A phenylalanine in a loop, next to an aspartate and close to a set of strands, was the most distinctive residue of this site. The target was a DUF961 domain-containing protein from Eubacteriales, and the binder was an antibody Fv.

Target sequence: MLKLNQLIIDAPATVGDHFRFLGFKPAYEYANGQPTQKIKGYRCEVVMLDRGYSTLYVTVPQAPENLAFDSPVVVKDLVLKAYVISGKCRIVATASSIEALTVE

Starting design: VH: QLQLQESGPGLVKPSETLTLTCTVSGGSISILGYYWVWIRQPPGKGLEWIGHIFSSGRAKYNPSLKSRVTVSVDTSKNQFSLKLNSVAATDTALYYCARFEFWSGSPTNVIWGQGTLVTVSS VL: QSALTQPASVSGSPGQSITISCTGTSSAIGRYNPVSWYQQHPGKAPELMIYKVSERASGVSDRFSGSKSGNTASLTISGLQAEDEADYYCSSLKGGDLYVFGGGTKLTVL

Co-folded model of the target and the binder:
Amino acid sequence: MLKLNQLIIDAPATVGDHFRFLGFKPAYEYANGQPTQKIKGYRCEVVMLDRGYSTLYVTVPQAPENLAFDSPVVVKDLVLKAYVISGKCRIVATASSIEALTVE
Amino acid sequence: QLQLQESGPGLVKPSETLTLTCTVSGGSISILGYYWVWIRQPPGKGLEWIGHIFSSGRAKYNPSLKSRVTVSVDTSKNQFSLKLNSVAATDTALYYCARFEFWSGSPTNVIWGQGTLVTVSS
Amino acid sequence: QSALTQPASVSGSPGQSITISCTGTSSAIGRYNPVSWYQQHPGKAPELMIYKVSERASGVSDRFSGSKSGNTASLTISGLQAEDEADYYCSSLKGGDLYVFGGGTKLTVL
């Protein structure tokens, strides 16, 4: 049986490719249903300009401390996966980096 | 019960350098994603953001002060510091250190130090 | 803090409602710039009261409410009490990660 997290999601078609950065915080690893002190990455908040300014949370391995609030950004190697957890569908987004948009 | 405490001189002469240190207790400064902040308030006046630093050492400053200000962090001592060069009477203020947590462009938690008054006078 | 403009003072009688305004440029108060409000009693550090325009911080009375329309944010205090007499600051995270405060508003309860 095909599981939801086995789908290949076309990220640009789903969320667009125009984003603004709203900040980041650490994402912690969980063990036995509890957060540990180990950071697995950094959860970033971006706005999808092509989807009515909706929020997308993207996890990256490096803290993007150089990005400014409300700045235009590019989300590199964006991967979307869908999961069902406790009967609820969740979209998980990961990327290799979030970088400043350096072109006009 | 994270606590922040400012320390440094209460009196500084004009043209000298003001150095303040914030000591963090009850928690670690090494956790990434928190803003370690210096804010000042001249007597009877409003609040002014001086700058902030992440535990990685990356800092940003208020453009009006950028030429004179340096913020640094020492994770081994659980401290972060402010240096303000070439002080003048207009730098007389109550100086706070603080820890800010931002999400969606808004602070969601702020922990303040007690504040320390610095007077610039001959 | 010329980026956020507040009235210097406001006053009201116990039991009344008052509103404190905070007006900025679109870069200071725009679509993505949520506004926060701080209360400061004399001799004390500021206390976060409202964040994300309208969300109350933990322990803050529902007499305090926030809103935003265009480039103007508003803090409304209903049922004024003597303990509400304080200085109030609006703030926002401006582009380039500069956190700015308004000039402050002294609330007097008559």

All structures and binding changes were predicted by computation, and none was confirmed by measurement. Numbering ran sequentially along each chain, without an antibody numbering scheme. Each candidate was compared with its parent, the best design up to that point.

At the start, heavy-chain CDR-H3 lay against the target's strands, while CDR-H2 reached target E65 and N66. The light chain covered target V47, Y53 and the loop from A68 through F69 to D70.

The first candidate swapped W to I at heavy-chain position 103, in CDR-H3; relative to the parent, predicted binding deteriorated sharply. The tryptophan had rested against target F24, K25, R43, E45 and Y57. The candidate could not be placed reliably, but a small branched side chain probably could not cover so broad a surface.

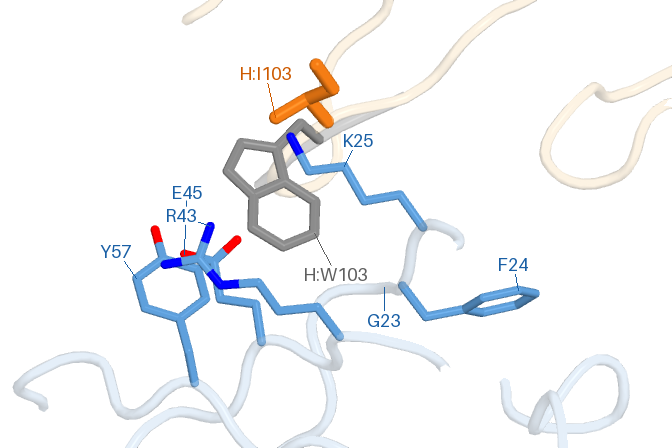
W to I at heavy-chain position 103, with the old side chain gray, the new one orange, and target residues including F24, K25 and Y57 blue. Each close-up shows one of several predicted models, with close polar atoms joined by dashes; a bond that most other predictions lack is treated as absent in the text.

With Y to E at light-chain position 32, in CDR-L1, computed affinity was lower than the parent's. The tyrosine had touched target V47, Y53 and D70. No dependable structure emerged, though glutamate plausibly gave up ring packing and brought a like charge toward target D70.

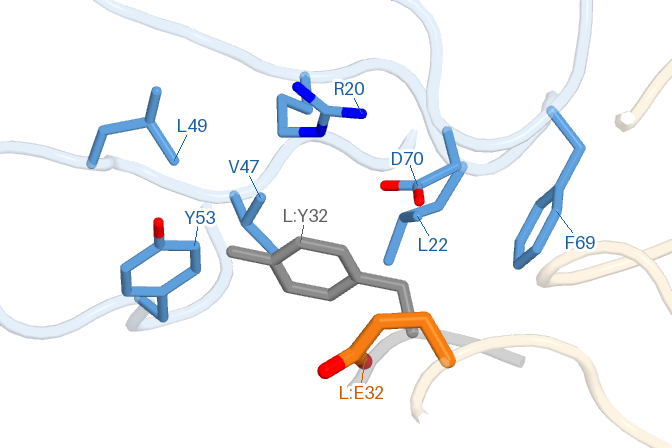
Y to E at light-chain position 32, beside target V47, Y53 and D70.

The candidate with W to F at heavy-chain position 103 was predicted to be a weaker binder than the parent. Its placement was uncertain. The loss was milder than with isoleucine, suggesting that an aromatic ring preserved some of tryptophan's packing on the strands.

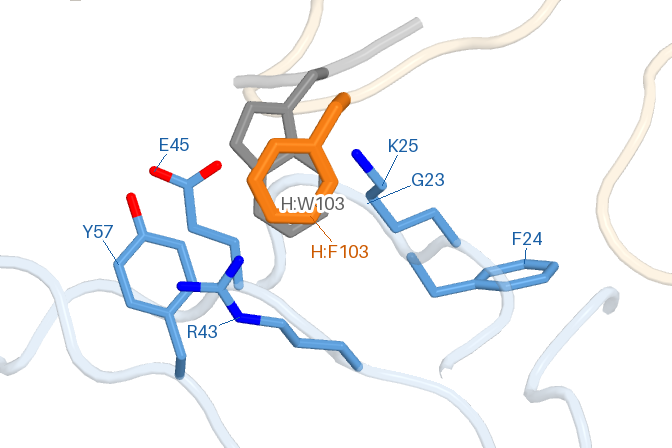
W to F at heavy-chain position 103, beside target F24, K25, R43 and Y57.

Swapping S to D at heavy-chain position 104, in CDR-H3, was expected to hurt binding badly. Serine had hydrogen-bonded to target E45 through both backbone and side chain. The new contacts could not be resolved, but repulsion between two carboxylates was a likely cause.

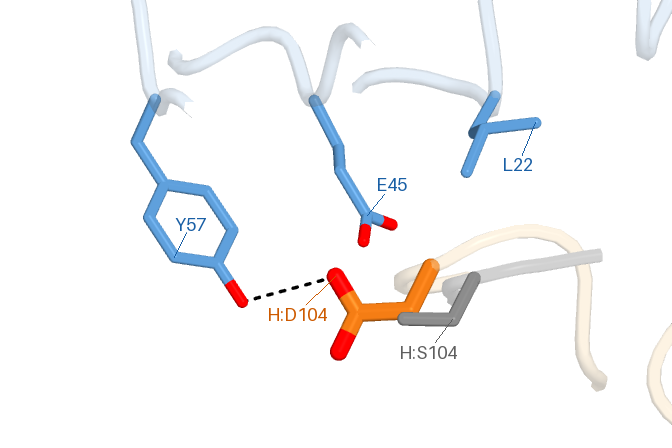
S to D at heavy-chain position 104, near target L22, E45 and Y57.

Taken together, three swaps in heavy-chain CDR-H2, F to L at position 54, S to Q at position 56 and R to Q at position 58, gave a candidate predicted to bind less tightly. Heavy-chain F54 had grazed target E65, S56 had hydrogen-bonded to it, and R58 had bonded to its backbone while leaning on target N66. With no trustworthy new structure and no swap tested alone, the loss could not be apportioned.

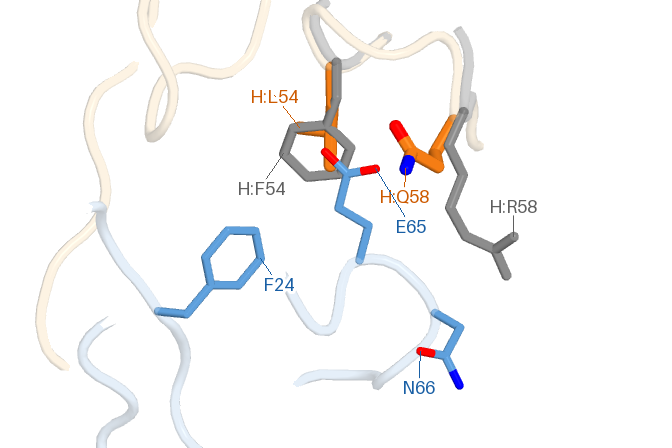
R to Q at heavy-chain position 58 and F to L at position 54, laid onto the parent's pose near target E65 and N66.

Next came S to F at heavy-chain position 104, which greatly improved predicted binding and gave a new parent. Serine's hydrogen bonds to target E45 gave way to packing across target F24, K25, R43, C44, E45 and Y57, plus a backbone-to-backbone hydrogen bond with F24. Charged residues have hydrocarbon stems, so this polar-looking patch probably offered a good bed for a ring.

The neighbors adjusted too. Heavy-chain W103 gave up target F24 and E45, heavy-chain L32 eased away from target Y42, and heavy-chain K60 gained hydrogen bonds to the backbone of target E65 and N66.

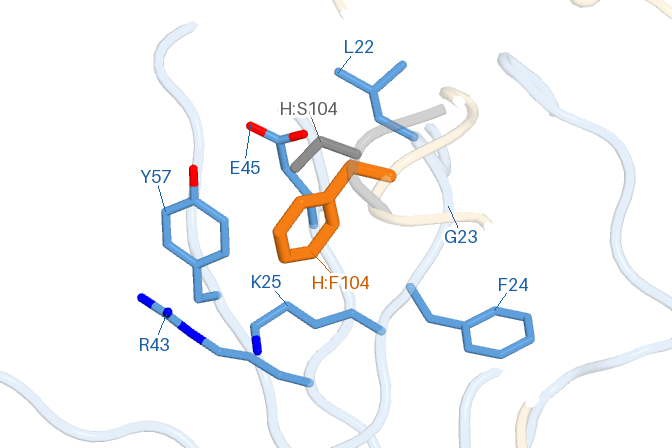
S to F at heavy-chain position 104, with the old binder laid onto the new pose near target F24, K25, R43, E45 and Y57.

After F to N at heavy-chain position 104, modelled binding deteriorated steeply relative to this parent. No reliable arrangement was found. A short polar amide presumably could not replace the ring's broad contact with target F24, Y57 and their neighbors.

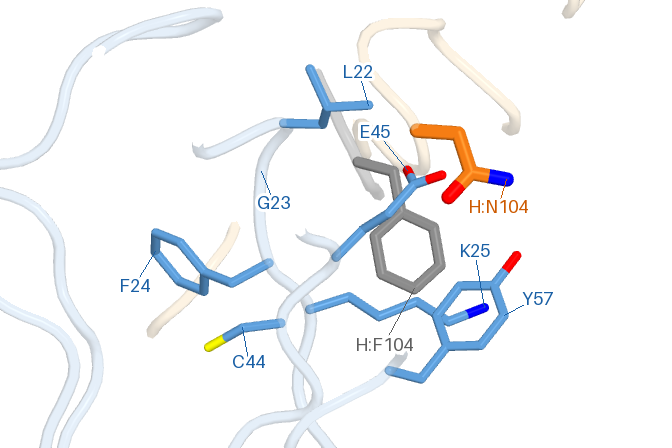
F to N at heavy-chain position 104, beside target F24, C44, E45 and Y57.

For F to V at heavy-chain position 104, predicted affinity was far lower than the parent's. The geometry was again uncertain. Since valine is nonpolar, hydrophobicity alone seemed insufficient on these strands, and the ring's reach and flat face probably mattered.

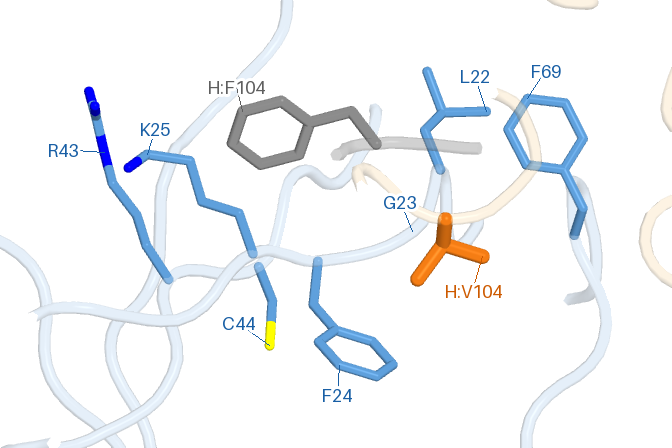
F to V at heavy-chain position 104, laid onto the parent's pose near target F24, K25 and R43.

The candidate with L to V at heavy-chain position 32, in CDR-H1, was predicted to bind about as well as the parent, and was not kept. Leucine had only brushed target I39 and Y42, and valine similarly skimmed Y42, A63 and E65. Heavy-chain S56 and K60 lost their hydrogen bonds to the target's E65–N66 stretch, which suggested that those bonds contributed little.

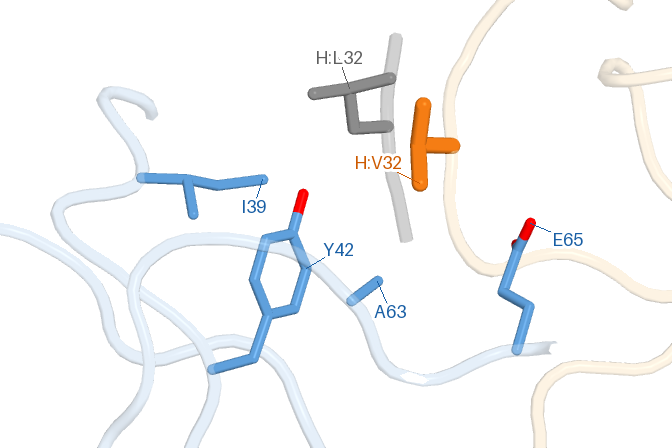
L to V at heavy-chain position 32, near target I39, Y42, A63 and E65.

Swapping G to S at light-chain position 95, in CDR-L3, helped predicted binding and was carried forward. Glycine had made only glancing contact with target F69, whereas serine sat against target D70 and hydrogen-bonded to it. A small hydroxyl donor suits a carboxylate, which probably explained part of the gain. Light-chain Y32 also engaged target D70 and light-chain R31 met target Y53, while heavy-chain contacts with target E65 dwindled.

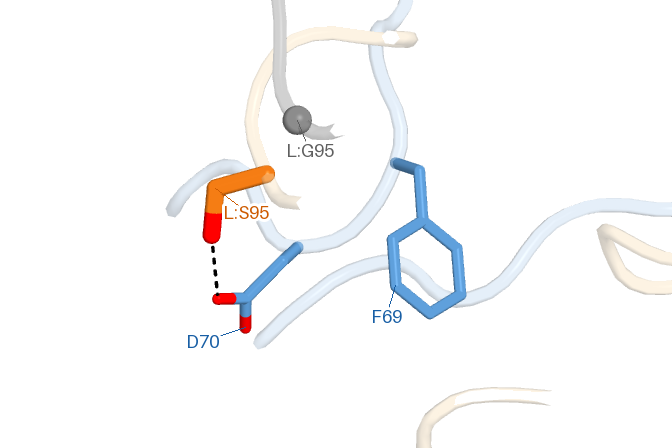
G to S at light-chain position 95, beside target F69 and D70.

Taken alone, L to G at light-chain position 93, in CDR-L3, was expected to make binding less tight than the parent's. Leucine had pressed against target F69, and glycine kept no steady contact. Light-chain N33 picked up F69 and heavy-chain R58 formed a salt bridge with target E65, but light-chain Y32 lost target D70 and heavy-chain F104 lost target R43. The new contacts apparently did not make up for the missing nonpolar cover.

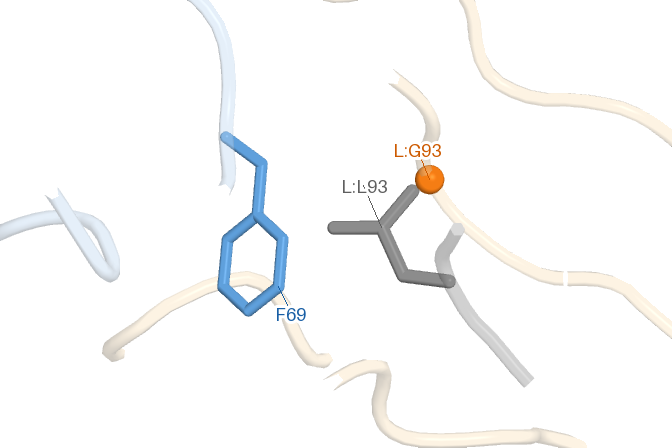
L to G at light-chain position 93, beside target F69.

Then came G to A at light-chain position 96, also in CDR-L3, which worsened computed binding. Glycine had shared a backbone hydrogen bond with target F69; alanine merely grazed A68 and F69. Light-chain R31 and Y32 lost target Y53 and D70, respectively, although the heavy chain gained contacts with target E65 and L67. Glycine allows backbone angles that alanine resists, so the methyl group may have disturbed the loop's shape.

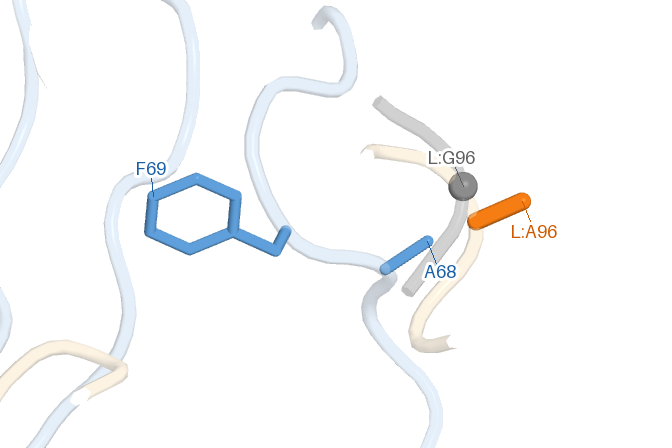
G to A at light-chain position 96, beside target A68 and F69.

Another candidate combined R to T at heavy-chain position 58, F to I at heavy-chain position 104 and P to L at light-chain position 34, in CDR-L1; predicted binding deteriorated greatly. Threonine hydrogen-bonded to target E65, and leucine, like proline, touched target F69. Isoleucine kept only target E45 and Y57, losing the backbone bond to F24, and light-chain G96 lost its bond to target F69. The shrunken strand contact was a plausible contributor, but this candidate isolated no single cause.

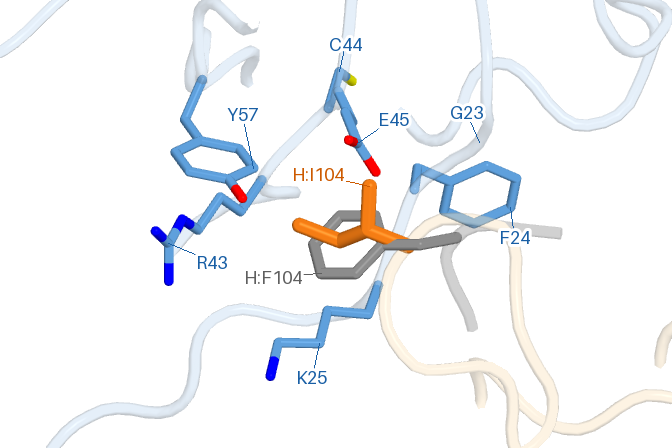
F to I at heavy-chain position 104, near target F24, E45 and Y57.

With W to F at heavy-chain position 103, F to V at heavy-chain position 104 and D to N at light-chain position 97, in CDR-L3, computed affinity was much lower. In the parent, the tryptophan had lain on target K25 and P26, and the aspartate had touched target A68 and bonded to the backbone of F69. The candidate had no dependable structure. Valine had already been very costly alone and might have accounted for the drop.

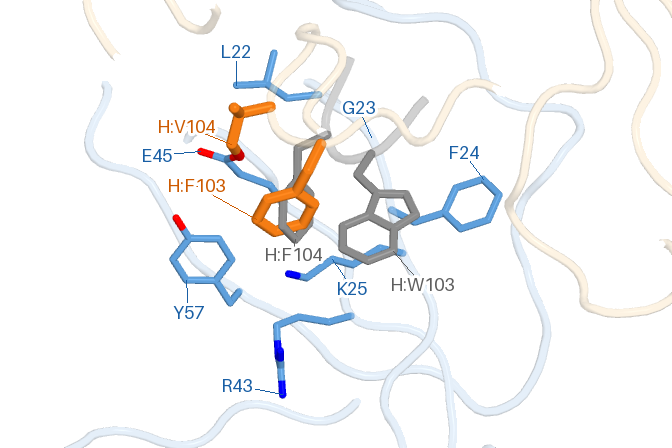
F to V at heavy-chain position 104 and W to F at position 103, near target F24, K25, E45 and Y57.

The candidate carrying R to Y at heavy-chain position 58, W to L at heavy-chain position 103 and N to D at light-chain position 33, in CDR-L1, was predicted to be by far the weaker binder. The arginine had lightly touched target E65 and N66, and the asparagine target F69. The new contacts were unresolved. Losing the ring over target K25 and P26, or adding an acid near the target's D70 loop, could each have contributed.

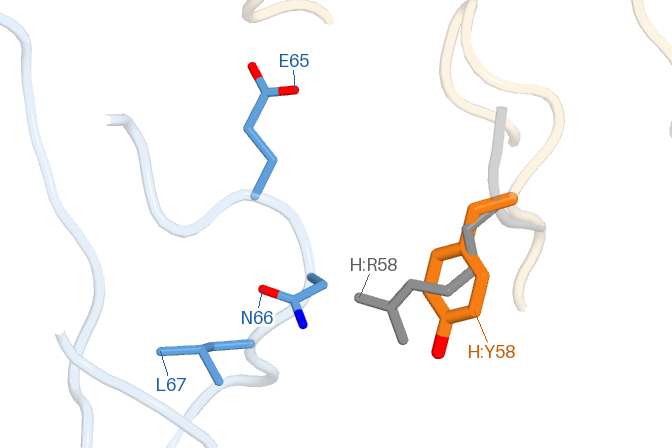
R to Y at heavy-chain position 58, laid onto the parent's pose near target E65, N66 and L67.

Swapping L to K at heavy-chain position 32, W to F at heavy-chain position 103 and K to L at light-chain position 94, in CDR-L3, helped predicted binding, and all three entered the parent. Each kept its predecessor's contacts: lysine brushed target E65, phenylalanine lay on target K25 and P26, and leucine skimmed target F69. Light-chain Y32 gained packing on target Y53 and F69, while light-chain R31 left Y53.

These contacts did not clearly explain the gain, and no one swap earned the credit. Phenylalanine at heavy-chain position 103 had been unfavorable in the starting design; perhaps the smaller ring sufficed once heavy-chain F104 covered the strands.

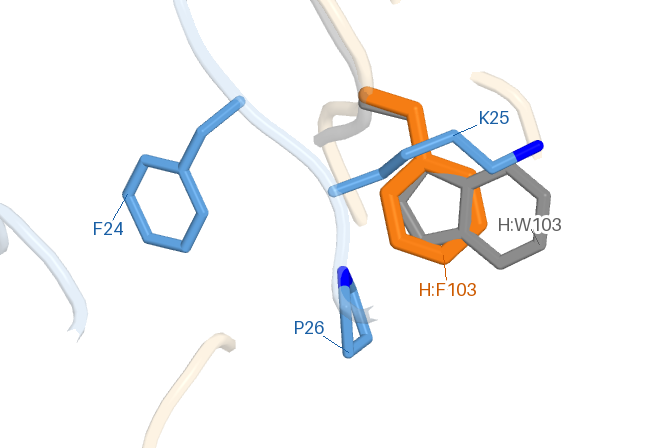
W to F at heavy-chain position 103, beside target F24, K25 and P26.

Taken alone, P to L at light-chain position 34 gave a candidate expected to bind far less tightly than the parent. Both residues rested on target F69, so the local contact did not explain it. Farther away, heavy-chain F103 lost target P26 and heavy-chain F104 lost its backbone bond to target F24, though heavy-chain K32 settled against target E65. Proline's compact, rigid ring may have helped seat both chains together.

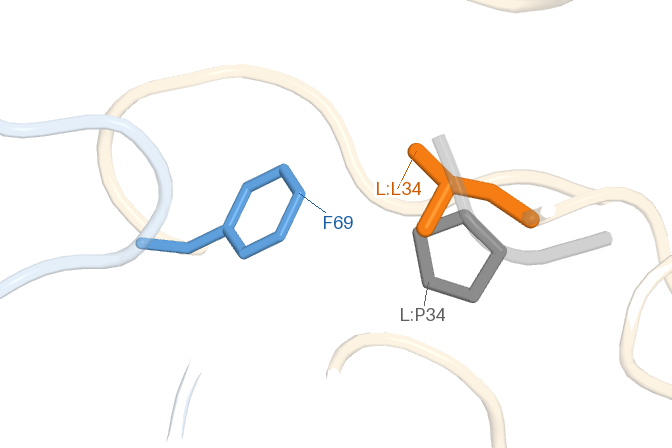
P to L at light-chain position 34, beside target F69.

The best design overall carried heavy-chain K32, F103 and F104 with light-chain L94 and S95, and its predicted binding was far better than the start's.

Its sequence: VH: QLQLQESGPGLVKPSETLTLTCTVSGGSISIKGYYWVWIRQPPGKGLEWIGHIFSSGRAKYNPSLKSRVTVSVDTSKNQFSLKLNSVAATDTALYYCARFEFFFGSPTNVIWGQGTLVTVSS VL: QSALTQPASVSGSPGQSITISCTGTSSAIGRYNPVSWYQQHPGKAPELMIYKVSERASGVSDRFSGSKSGNTASLTISGLQAEDEADYYCSSLLSGDLYVFGGGTKLTVL

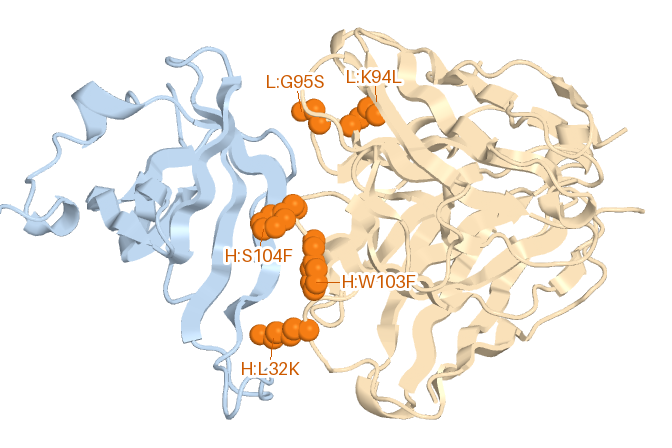
The whole final complex, with the target pale blue, the binder pale orange and side chains that differ from the start as orange spheres.

The predictions favored a binder that held two patches. On the strands, they favored phenylalanine at heavy-chain position 104, spanning target F24, R43, E45 and Y57, with an aromatic neighbor at position 103 over target K25 and P26. Backbone bonds from heavy-chain F104 and G105 to target F24 and L22, and a salt bridge from light-chain K52 to target E45, accompanied that packing.

Around target F69 and D70, they favored light-chain tyrosine at position 32, proline at 34 and leucine at 93 for packing, a small hydrogen-bond donor at 95, and glycine at 96 for its backbone bond. Light-chain D97 also held this loop, whereas extra contacts with target E65 did not reliably help. The choices to avoid were aliphatic, amide or acidic side chains at heavy-chain position 104, aliphatic ones at heavy-chain position 103, an acid at light-chain position 32, and swaps that stripped light-chain L93 or enlarged light-chain P34 or G96.